# Minibinder substitutions against phospholipase A2

The target was phospholipase A2 from Episquamata.

Target sequence: MISTPKKFYEESKQSVLAVNGNLFQFGRMIQKLTGKTSFPHYTTYGCYCGVGGQGKPRDDTDRCCLAHDCCYEKLKDCNTNTDIYNYSIDDGVITCGEGSSCEKQICECDKTAALCLKDHLDTYNKEYRFYSDKNCQEGPMKC

Starting binder sequence: VSEALKELEEKLDKLLNEKDFKAHSKLMKAWIKKFADDPDSEEGKEFQRIFFKNVMLNKKARAEQ

Folding the sequences together gives this model.
Amino acid sequence: MISTPKKFYEESKQSVLAVNGNLFQFGRMIQKLTGKTSFPHYTTYGCYCGVGGQGKPRDDTDRCCLAHDCCYEKLKDCNTNTDIYNYSIDDGVITCGEGSSCEKQICECDKTAALCLKDHLDTYNKEYRFYSDKNCQEGPMKC
Amino acid sequence: VSEALKELEEKLDKLLNEKDFKAHSKLMKAWIKKFADDPDSEEGKEFQRIFFKNVMLNKKARAEQ
Repeated sequence: MISTPKKFYEESKQSVLAVNGNLFQFGRMIQKLTGKTSFPHYTTYGCYCGVGGQGKPRDDTDRCCLAHDCCYEKLKDCNTNTDIYNYSIDDGVITCGEGSSCEKQICECDKTAALCLKDHLDTYNKEYRFYSDKNCQEGPMKC
Repeated sequence: VSEALKELEEKLDKLLNEKDFKAHSKLMKAWIKKFADDPDSEEGKEFQRIFFKNVMLNKKARAEQ
């Protein structure tokens, strides 16, 4: 348990330096499950992945990111920016570990999103990778 | 290099303080391609720190409306 979270944190430290703690963990989940680094593959994808938060999601990958944003929104009493959680990844299986209620729920949000992104890799569209906000004008985020 | 990123971070801070979330998002997006091909350089790593911090601040502030 201790060795896995510490090992992943240390190994990823230089690739995702000074990012908010749980976003570093989420980026690692994404990389391990999809083979794509979160920067730049998911940082401006569609209307909801990374920068964004309005309009209609463009595809299933974008819908994964909408759901993740909505998951975090349910945790308004939590520090979703900075709260580090315990987790392990073993052979593509993500397990959320012990921690506070917030930490466990943030981890479950991230786990669900990373699995969702993996499940929709077959329709990942490179044309949406650097998506313009002008194409996301259908209205505010709806959960 | 670091002076340009310092100026970027200051501009992002100003836009958040003004609650101009559309301009804030547009500024972040404008810089992504500069670092997409070499994200592990020292400048690329510093950009990523600034970028992910500001993505989360933007989303949190917009959710509070």

All structures and binding outcomes here were computed, with no measured affinities behind them.

## Phe51 to Asp, Phe52 to Met and Ala63 to Thr

With these three substitutions in its third helix, the binder was predicted to bind worse, and no reliable pose emerged. Its Phe51 had packed against target Thr43 and Val51, Phe52 against target Phe39 and Thr43, and Ala63 against target Glu73. Burying a charged aspartate in place of a ring was a plausible cause, although it was not tested alone. The starting design remained the running best.

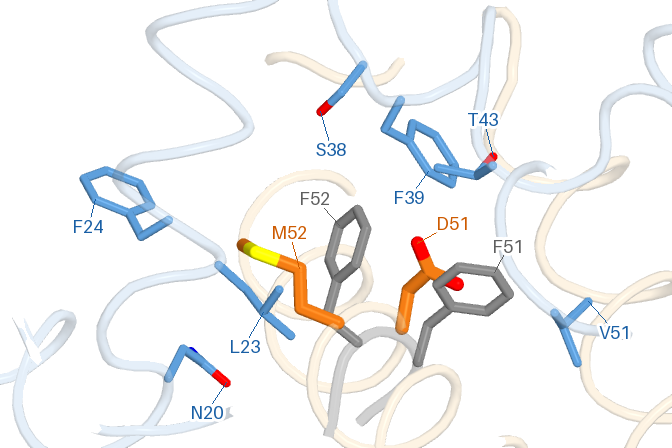
Binder Phe51 to Asp and Phe52 to Met near target Phe39, Thr43 and Val51, with old side chains gray, new ones orange and target residues blue. Each close-up shows one of several predicted models, with close polar atoms joined by dashes; the text follows the consensus of the predictions, so the two can differ.

## Ile32 to Ser and Arg49 to Ala

This mutant was predicted to bind better and became the running best. In helix 2, Ile32 had touched target Phe39, Thr44 and Phe130. Serine kept the aromatic partners, while binder Phe51 picked up Thr44. In helix 3, Arg49 had only grazed target Ala18 and Val19, whereas alanine packed on target Val16 and hydrogen-bonded through its backbone to target Asn20. Smaller side chains may have allowed a closer fit, but neither could be credited separately.

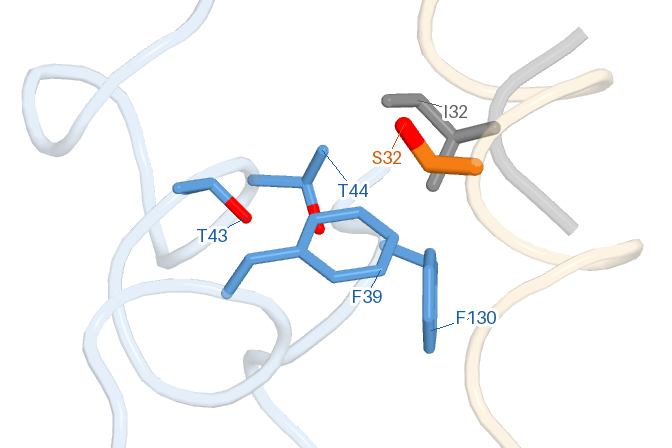
Binder Ile32 to Ser among target Phe39, Thr43, Thr44 and Phe130.

## Ser32 to Thr and Lys60 to Glu

Predicted binding was worse for this pair. Thr32 added target Thr44 to serine's contacts, and in helix 3, Glu60 gave up lysine's faint touch on target Asn81. Binder Val55 also lost target Gly50 and Val51, and binder Met56 lost target Tyr72. Either the extra methyl or the charge reversal might have loosened helix 3.

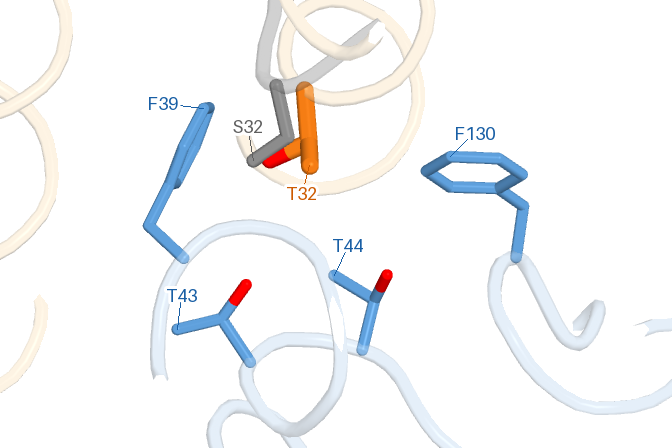
Binder Ser32 to Thr beside target Phe39, Thr43, Thr44 and Phe130.

## Glu46 to Arg

Changing Glu46 to Arg in helix 3 gave a mutant predicted to bind worse. Neither side chain made lasting contact with the target. Further along the helix, Arg62 lost its hydrogen bond to the target's Gly52 backbone and its packing on target Gly53, but the contacts did not explain this distant effect.

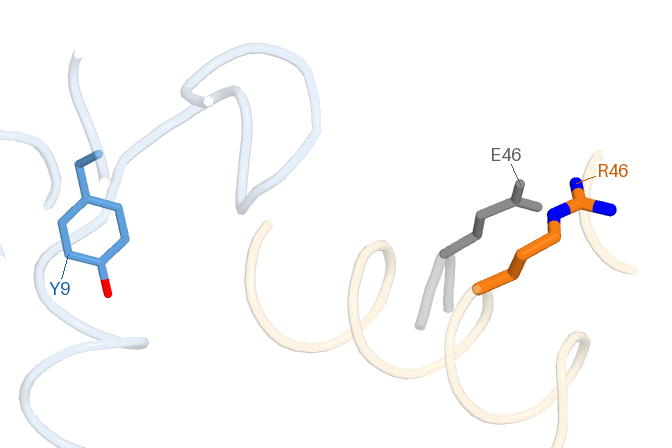
Binder Glu46 to Arg, shown with target Tyr9.

## Ser32 to Gly

Ser32 to Gly left predicted binding about the same, and serine stayed. Glycine only brushed target Phe39 and Phe130. Binder Lys29 lost target Thr44, while binder Lys59 gained packing on target Gly50 and a hydrogen bond to the target's Gly52 backbone. The serine hydroxyl therefore seemed dispensable.

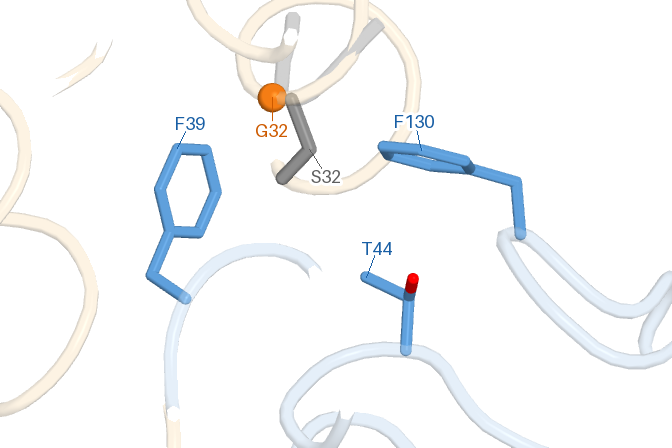
Binder Ser32 to Gly with target Phe39, Thr44 and Phe130.

## Met28 to Trp and Ser32 to Phe

The mutant carrying both helix 2 substitutions was predicted to bind far worse and had no dependable pose. Met28 had rested on target Val51, and Ser32 on target Phe39 and Phe130. Large rings a helical turn apart probably overfilled this space, though either might have been enough.

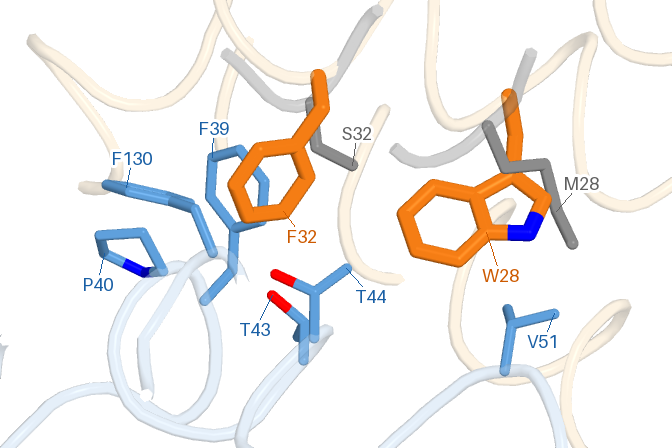
Binder Met28 to Trp and Ser32 to Phe near target Phe39, Thr44, Val51 and Phe130.

## Ser32 to Asn, Lys59 to Trp and Arg62 to Lys

Together these substitutions were predicted to bind worse, and the pose shifted. Asn32 kept target Phe39 and traded target Phe130 for Thr44 and a hydrogen bond to Thr43. In helix 3, Lys59 had formed a salt bridge with target Asp69 and a hydrogen bond to the target's Gly50 backbone. Uncharged tryptophan replaced these with packing on target Tyr72. The shorter Lys62 lost arginine's hold on target Gly52 and Gly53, and binder Lys53 left target Val19. Losing the polar anchors may have let the binder slide.

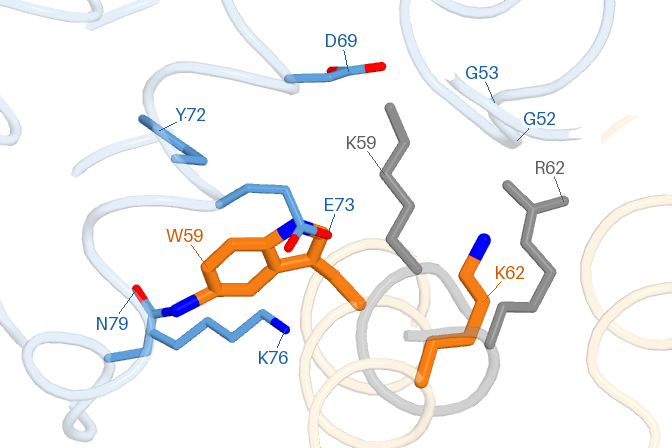
Binder Lys59 to Trp and Arg62 to Lys near target Gly52, Gly53, Asp69 and Tyr72.

## Phe47 to Pro and Lys60 to Asn

This double mutant was predicted to bind far worse, with no trustworthy pose. Phe47 had packed on target Phe39, while Lys60 had scarcely reached target Asn81. Proline was the likelier cause, since it removed an aromatic contact and lacks the backbone hydrogen that helix 3 would normally use.

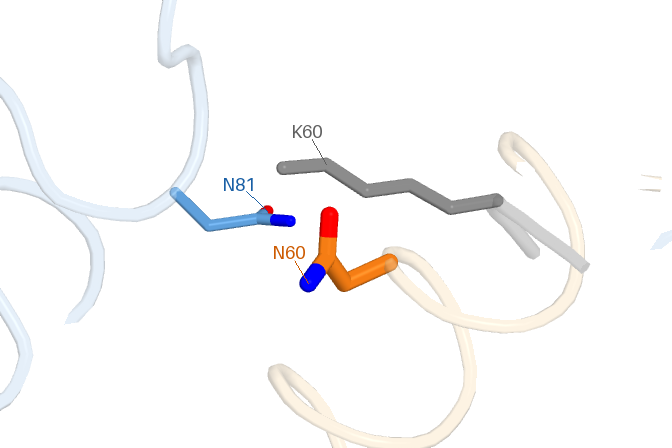
Binder Lys60 to Asn beside target Asn81.

## Lys22 to Ser

With Lys22 changed to Ser in helix 2, the binder was predicted to bind better, making this the running best. Lysine had skimmed target Gln54, Asp133 and Gln137, and serine skimmed only Asp133. Binder Lys59 gained a hydrogen bond to the target's Gly52 backbone as binder Arg62 lost one. Binder Ala36 also left target Phe130, and binder Lys53 left target Val19. Trimming a long, flexible side chain at the rim may have helped, but the contacts gave no clear reason.

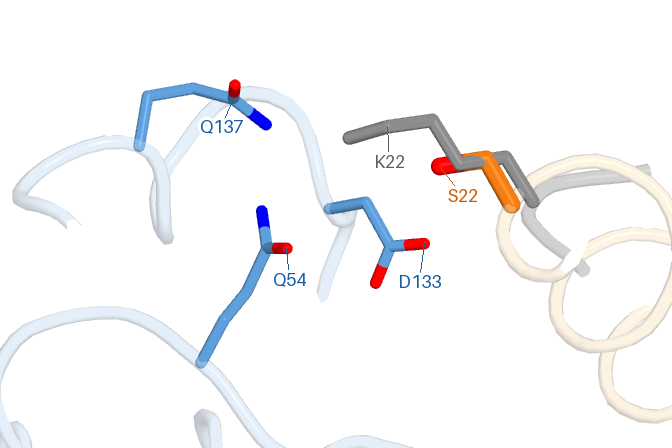
Binder Lys22 to Ser near target Gln54, Asp133 and Gln137.

## Pro39 to Ala, Phe51 to Tyr and Lys59 to Pro

The prediction for this mutant was far worse binding, without a credible pose. Pro39, in a binder loop, had lain against target Phe39, and Phe51 against target Thr43, Thr44 and Val51. Lys59 had paired with target Asp69 and hydrogen-bonded to the backbone of target Tyr48, Gly50 and Gly52. Proline could supply none of those polar bonds and may have bent helix 3, although the other substitutions could have contributed.

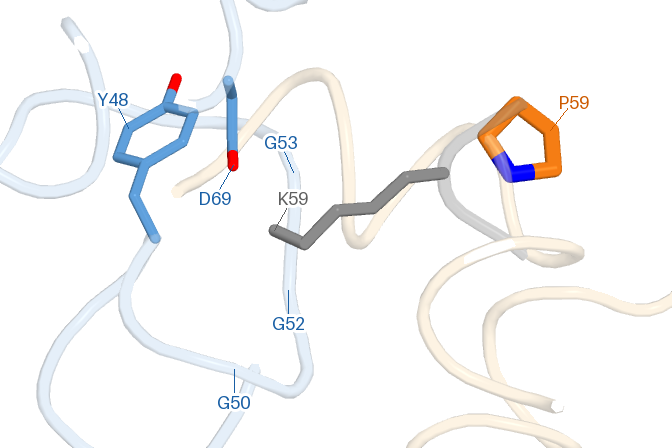
Binder Lys59 to Pro, laid onto the earlier design's pose, with target Tyr48, Gly50, Gly52 and Asp69.

## Val1 to Gln, Glu9 to Asp and Lys33 to His

These three substitutions yielded a mutant predicted to bind worse. Position 1 at the terminus and position 9 in helix 1 stayed clear of the target, and in helix 2, His33 packed on target Phe130 as lysine had. The contacts left the decline unexplained, though aspartate generally supports a helix less well than glutamate.

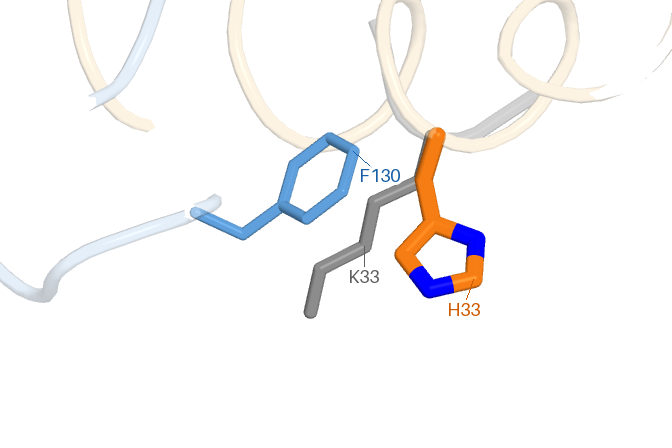
Binder Lys33 to His beside target Phe130.

## Glu9 to Pro, Phe35 to Tyr and Ala63 to Phe

This combination was predicted to bind worse. Phe63 packed on target Glu73 and Met141, where alanine had only brushed Glu73, and Tyr35 in helix 2 kept its predecessor's contact with target Phe39. Pro9 lay away from the target but could have disrupted helix 1, outweighing any benefit from the added packing.

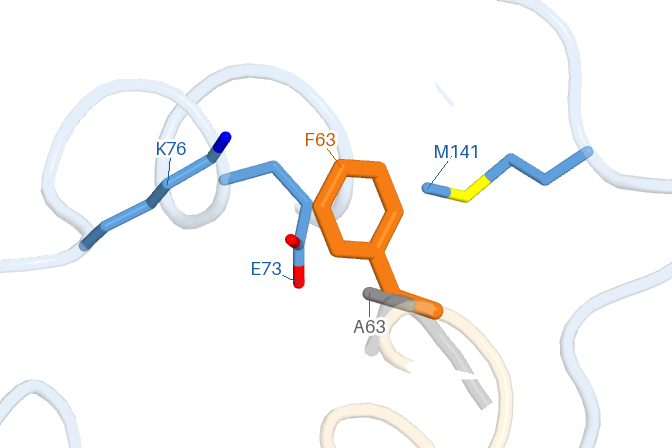
Binder Ala63 to Phe near target Glu73, Lys76 and Met141.

## Phe35 to Tyr

On its own, Phe35 to Tyr made no real difference to predicted binding, and the running best was unchanged. Both rings packed on target Phe39, so the hydroxyl appeared to be tolerated. That pointed to Pro9 or Phe63 as the previous mutant's problem.

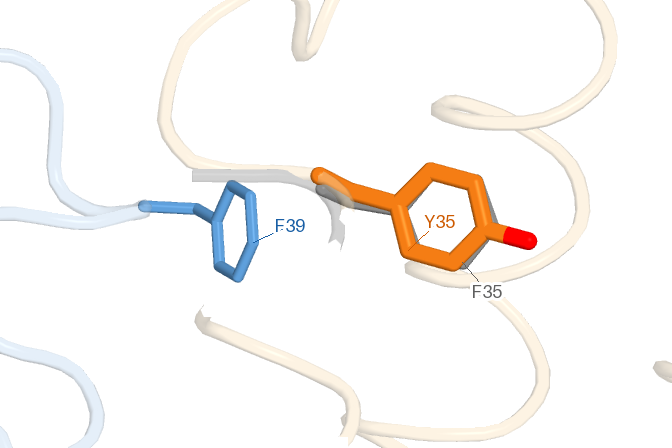
Binder Phe35 to Tyr against target Phe39.

## Phe35 to Tyr and Met56 to Ile

Pairing these substitutions gave worse predicted binding. Tyr35 still met target Phe39. In helix 3, Met56 had reached target Leu23, Tyr72 and Asn81, while the shorter, branched isoleucine exchanged Tyr72 for target Asn20. Because Tyr35 alone had been neutral, Ile56 was the likely cause.

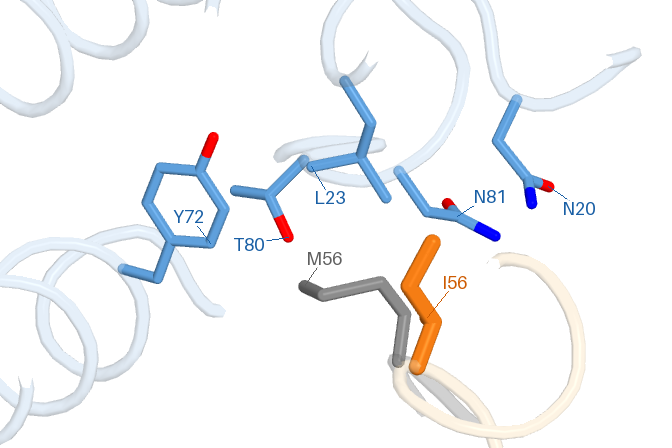
Binder Met56 to Ile among target Asn20, Leu23, Tyr72 and Asn81.

## Ala30 to Glu and Met56 to Ile

The Glu30 and Ile56 mutant was predicted to bind worse. Position 30, in helix 2, had no stable target contact before or after. Ile56 retained target Leu23 and Asn81 but again missed target Tyr72, suggesting that methionine's reach was useful in this setting.

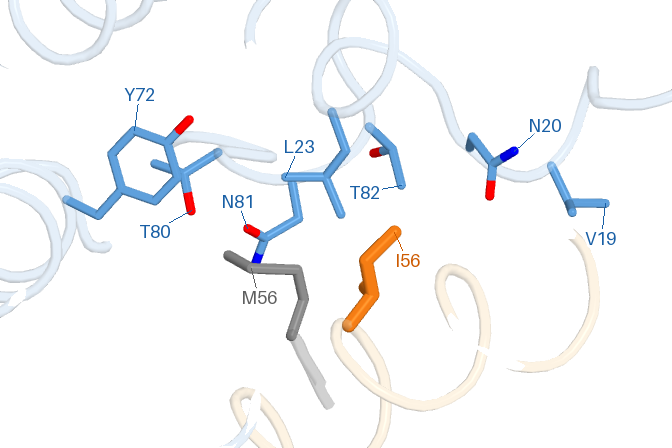
Binder Met56 to Ile with target Leu23, Tyr72 and Asn81.

## Met56 to Thr

Threonine in place of Met56 was predicted to bind worse. It touched only target Asn81, giving up target Leu23 and Tyr72. A short, polar side chain apparently could not cover this largely hydrophobic patch.

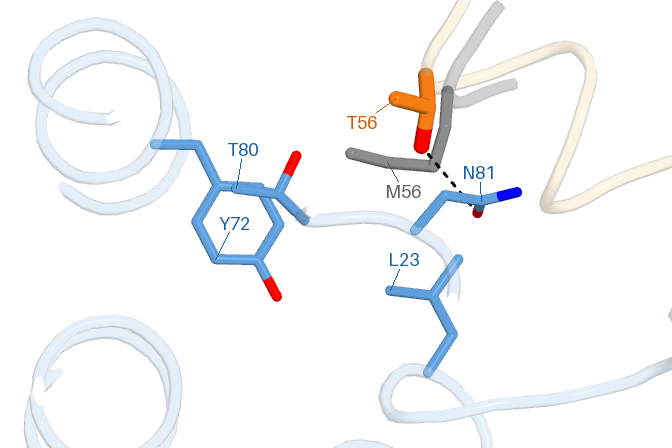
Binder Met56 to Thr near target Leu23, Tyr72 and Asn81.

## Phe35 to Tyr, Val55 to Leu and Met56 to Ile

This triple mutant was predicted to bind better and took over as the running best. Tyr35 stayed on target Phe39, and Ile56 on target Leu23 and Asn81. In helix 3, Val55 had touched target Gly50 and Val51, while leucine touched only Val51. Binder Ala36 regained target Phe130, but binder Met28 lost target Val51, and binder Lys59 lost its bonds to the backbone of target Tyr48 and Gly52.

The same mutant without Leu55 had been predicted to bind worse, so leucine made the difference in this background. Its greater reach or stronger helix preference may have helped, as the contacts offered little explanation.

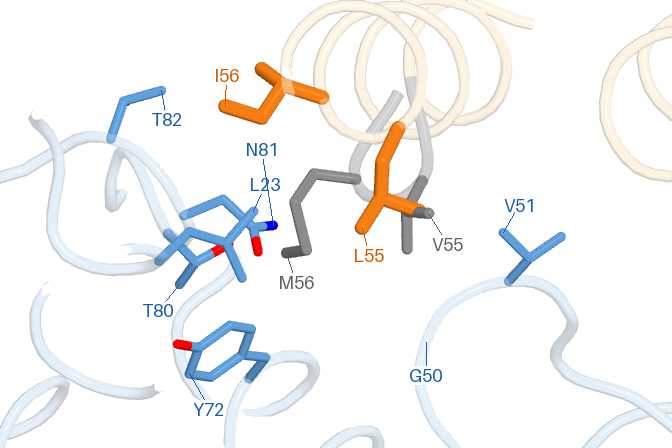
Binder Val55 to Leu and Met56 to Ile near target Leu23, Gly50, Val51, Tyr72 and Asn81.

## Asp38 to Ser and Asn58 to Leu

Predicted binding was better with this pair, and both entered the running best. Position 38, in a binder loop, remained off the target. In helix 3, Leu58 lightly touched target Val51, which asparagine had not, and binder Lys29 gained packing on target Tyr131. Leucine may have steadied the helix and added nonpolar cover, but its effect was not separated from that of removing the aspartate's charge.

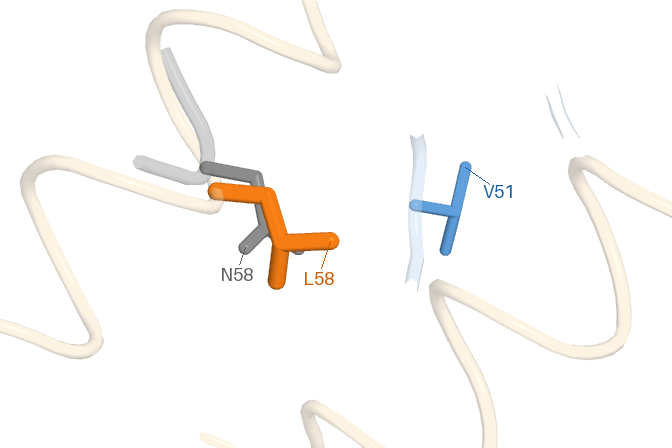
Binder Asn58 to Leu beside target Val51.

## Lys33 to Leu, Phe47 to Asn and Lys53 to Leu

With these substitutions the binder was predicted to bind far worse, and its pose could not be placed reliably. Lys33 had packed on target Phe130 and Phe47 on target Phe39, while Lys53 had only grazed target Asn20. As with the Pro47 mutant, losing the ring at position 47 was a plausible but unisolated cause.

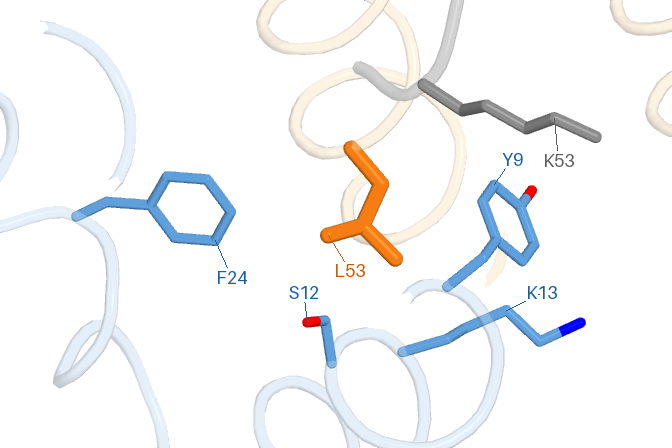
Binder Lys53 to Leu, shown with target Tyr9, Ser12, Lys13 and Phe24.

## The final design and what the target favored

The best design overall was predicted to bind far better than the start, with a confidently modelled interface. It carried Lys22 to Ser, Ile32 to Ser, Phe35 to Tyr, Asp38 to Ser, Arg49 to Ala, Val55 to Leu, Met56 to Ile and Asn58 to Leu.

Final binder sequence: VSEALKELEEKLDKLLNEKDFSAHSKLMKAWSKKYADSPDSEEGKEFQAIFFKNLILLKKARAEQ

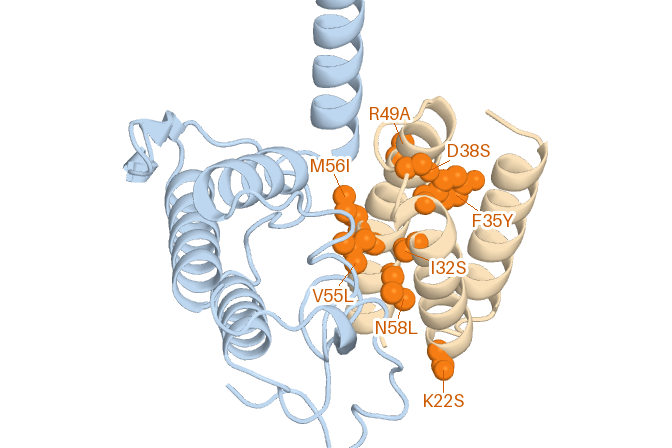
The final complex, with the target pale blue, the binder pale orange and side chains that differ from the start as orange spheres.

The predictions favored a largely aromatic cradle for the target's loop residue Phe39, formed by binder Tyr35, Pro39, Phe47, Gln48 and Phe52, with binder Phe51 covering target Thr43, Thr44 and Val51. Either phenylalanine or tyrosine suited position 35. Position 32 appeared to need a small side chain, with serine joining binder Lys33 and Ala36 against target Phe130.

Nonpolar side chains were favored around target Val51, namely binder Met28, Leu55 and possibly Leu58. Position 56 needed a hydrophobic residue facing target Leu23, either methionine or, alongside Leu55, isoleucine.

Polar contacts lined the edges. In the final model, binder Ser22 hydrogen-bonded to target Asp133, and binder Lys29, Lys59 and Arg62 to the backbone of target Tyr131, Gly50 and Val51, respectively. The earlier salt bridge from Lys59 to target Asp69 was absent there.

The predictions disfavored threonine at binder position 56 and arginine at 46. Less certainly, because these came in combinations, they argued against prolines within helices, bulky rings at 28 and 32, and replacing Phe47, Phe51 or Lys59.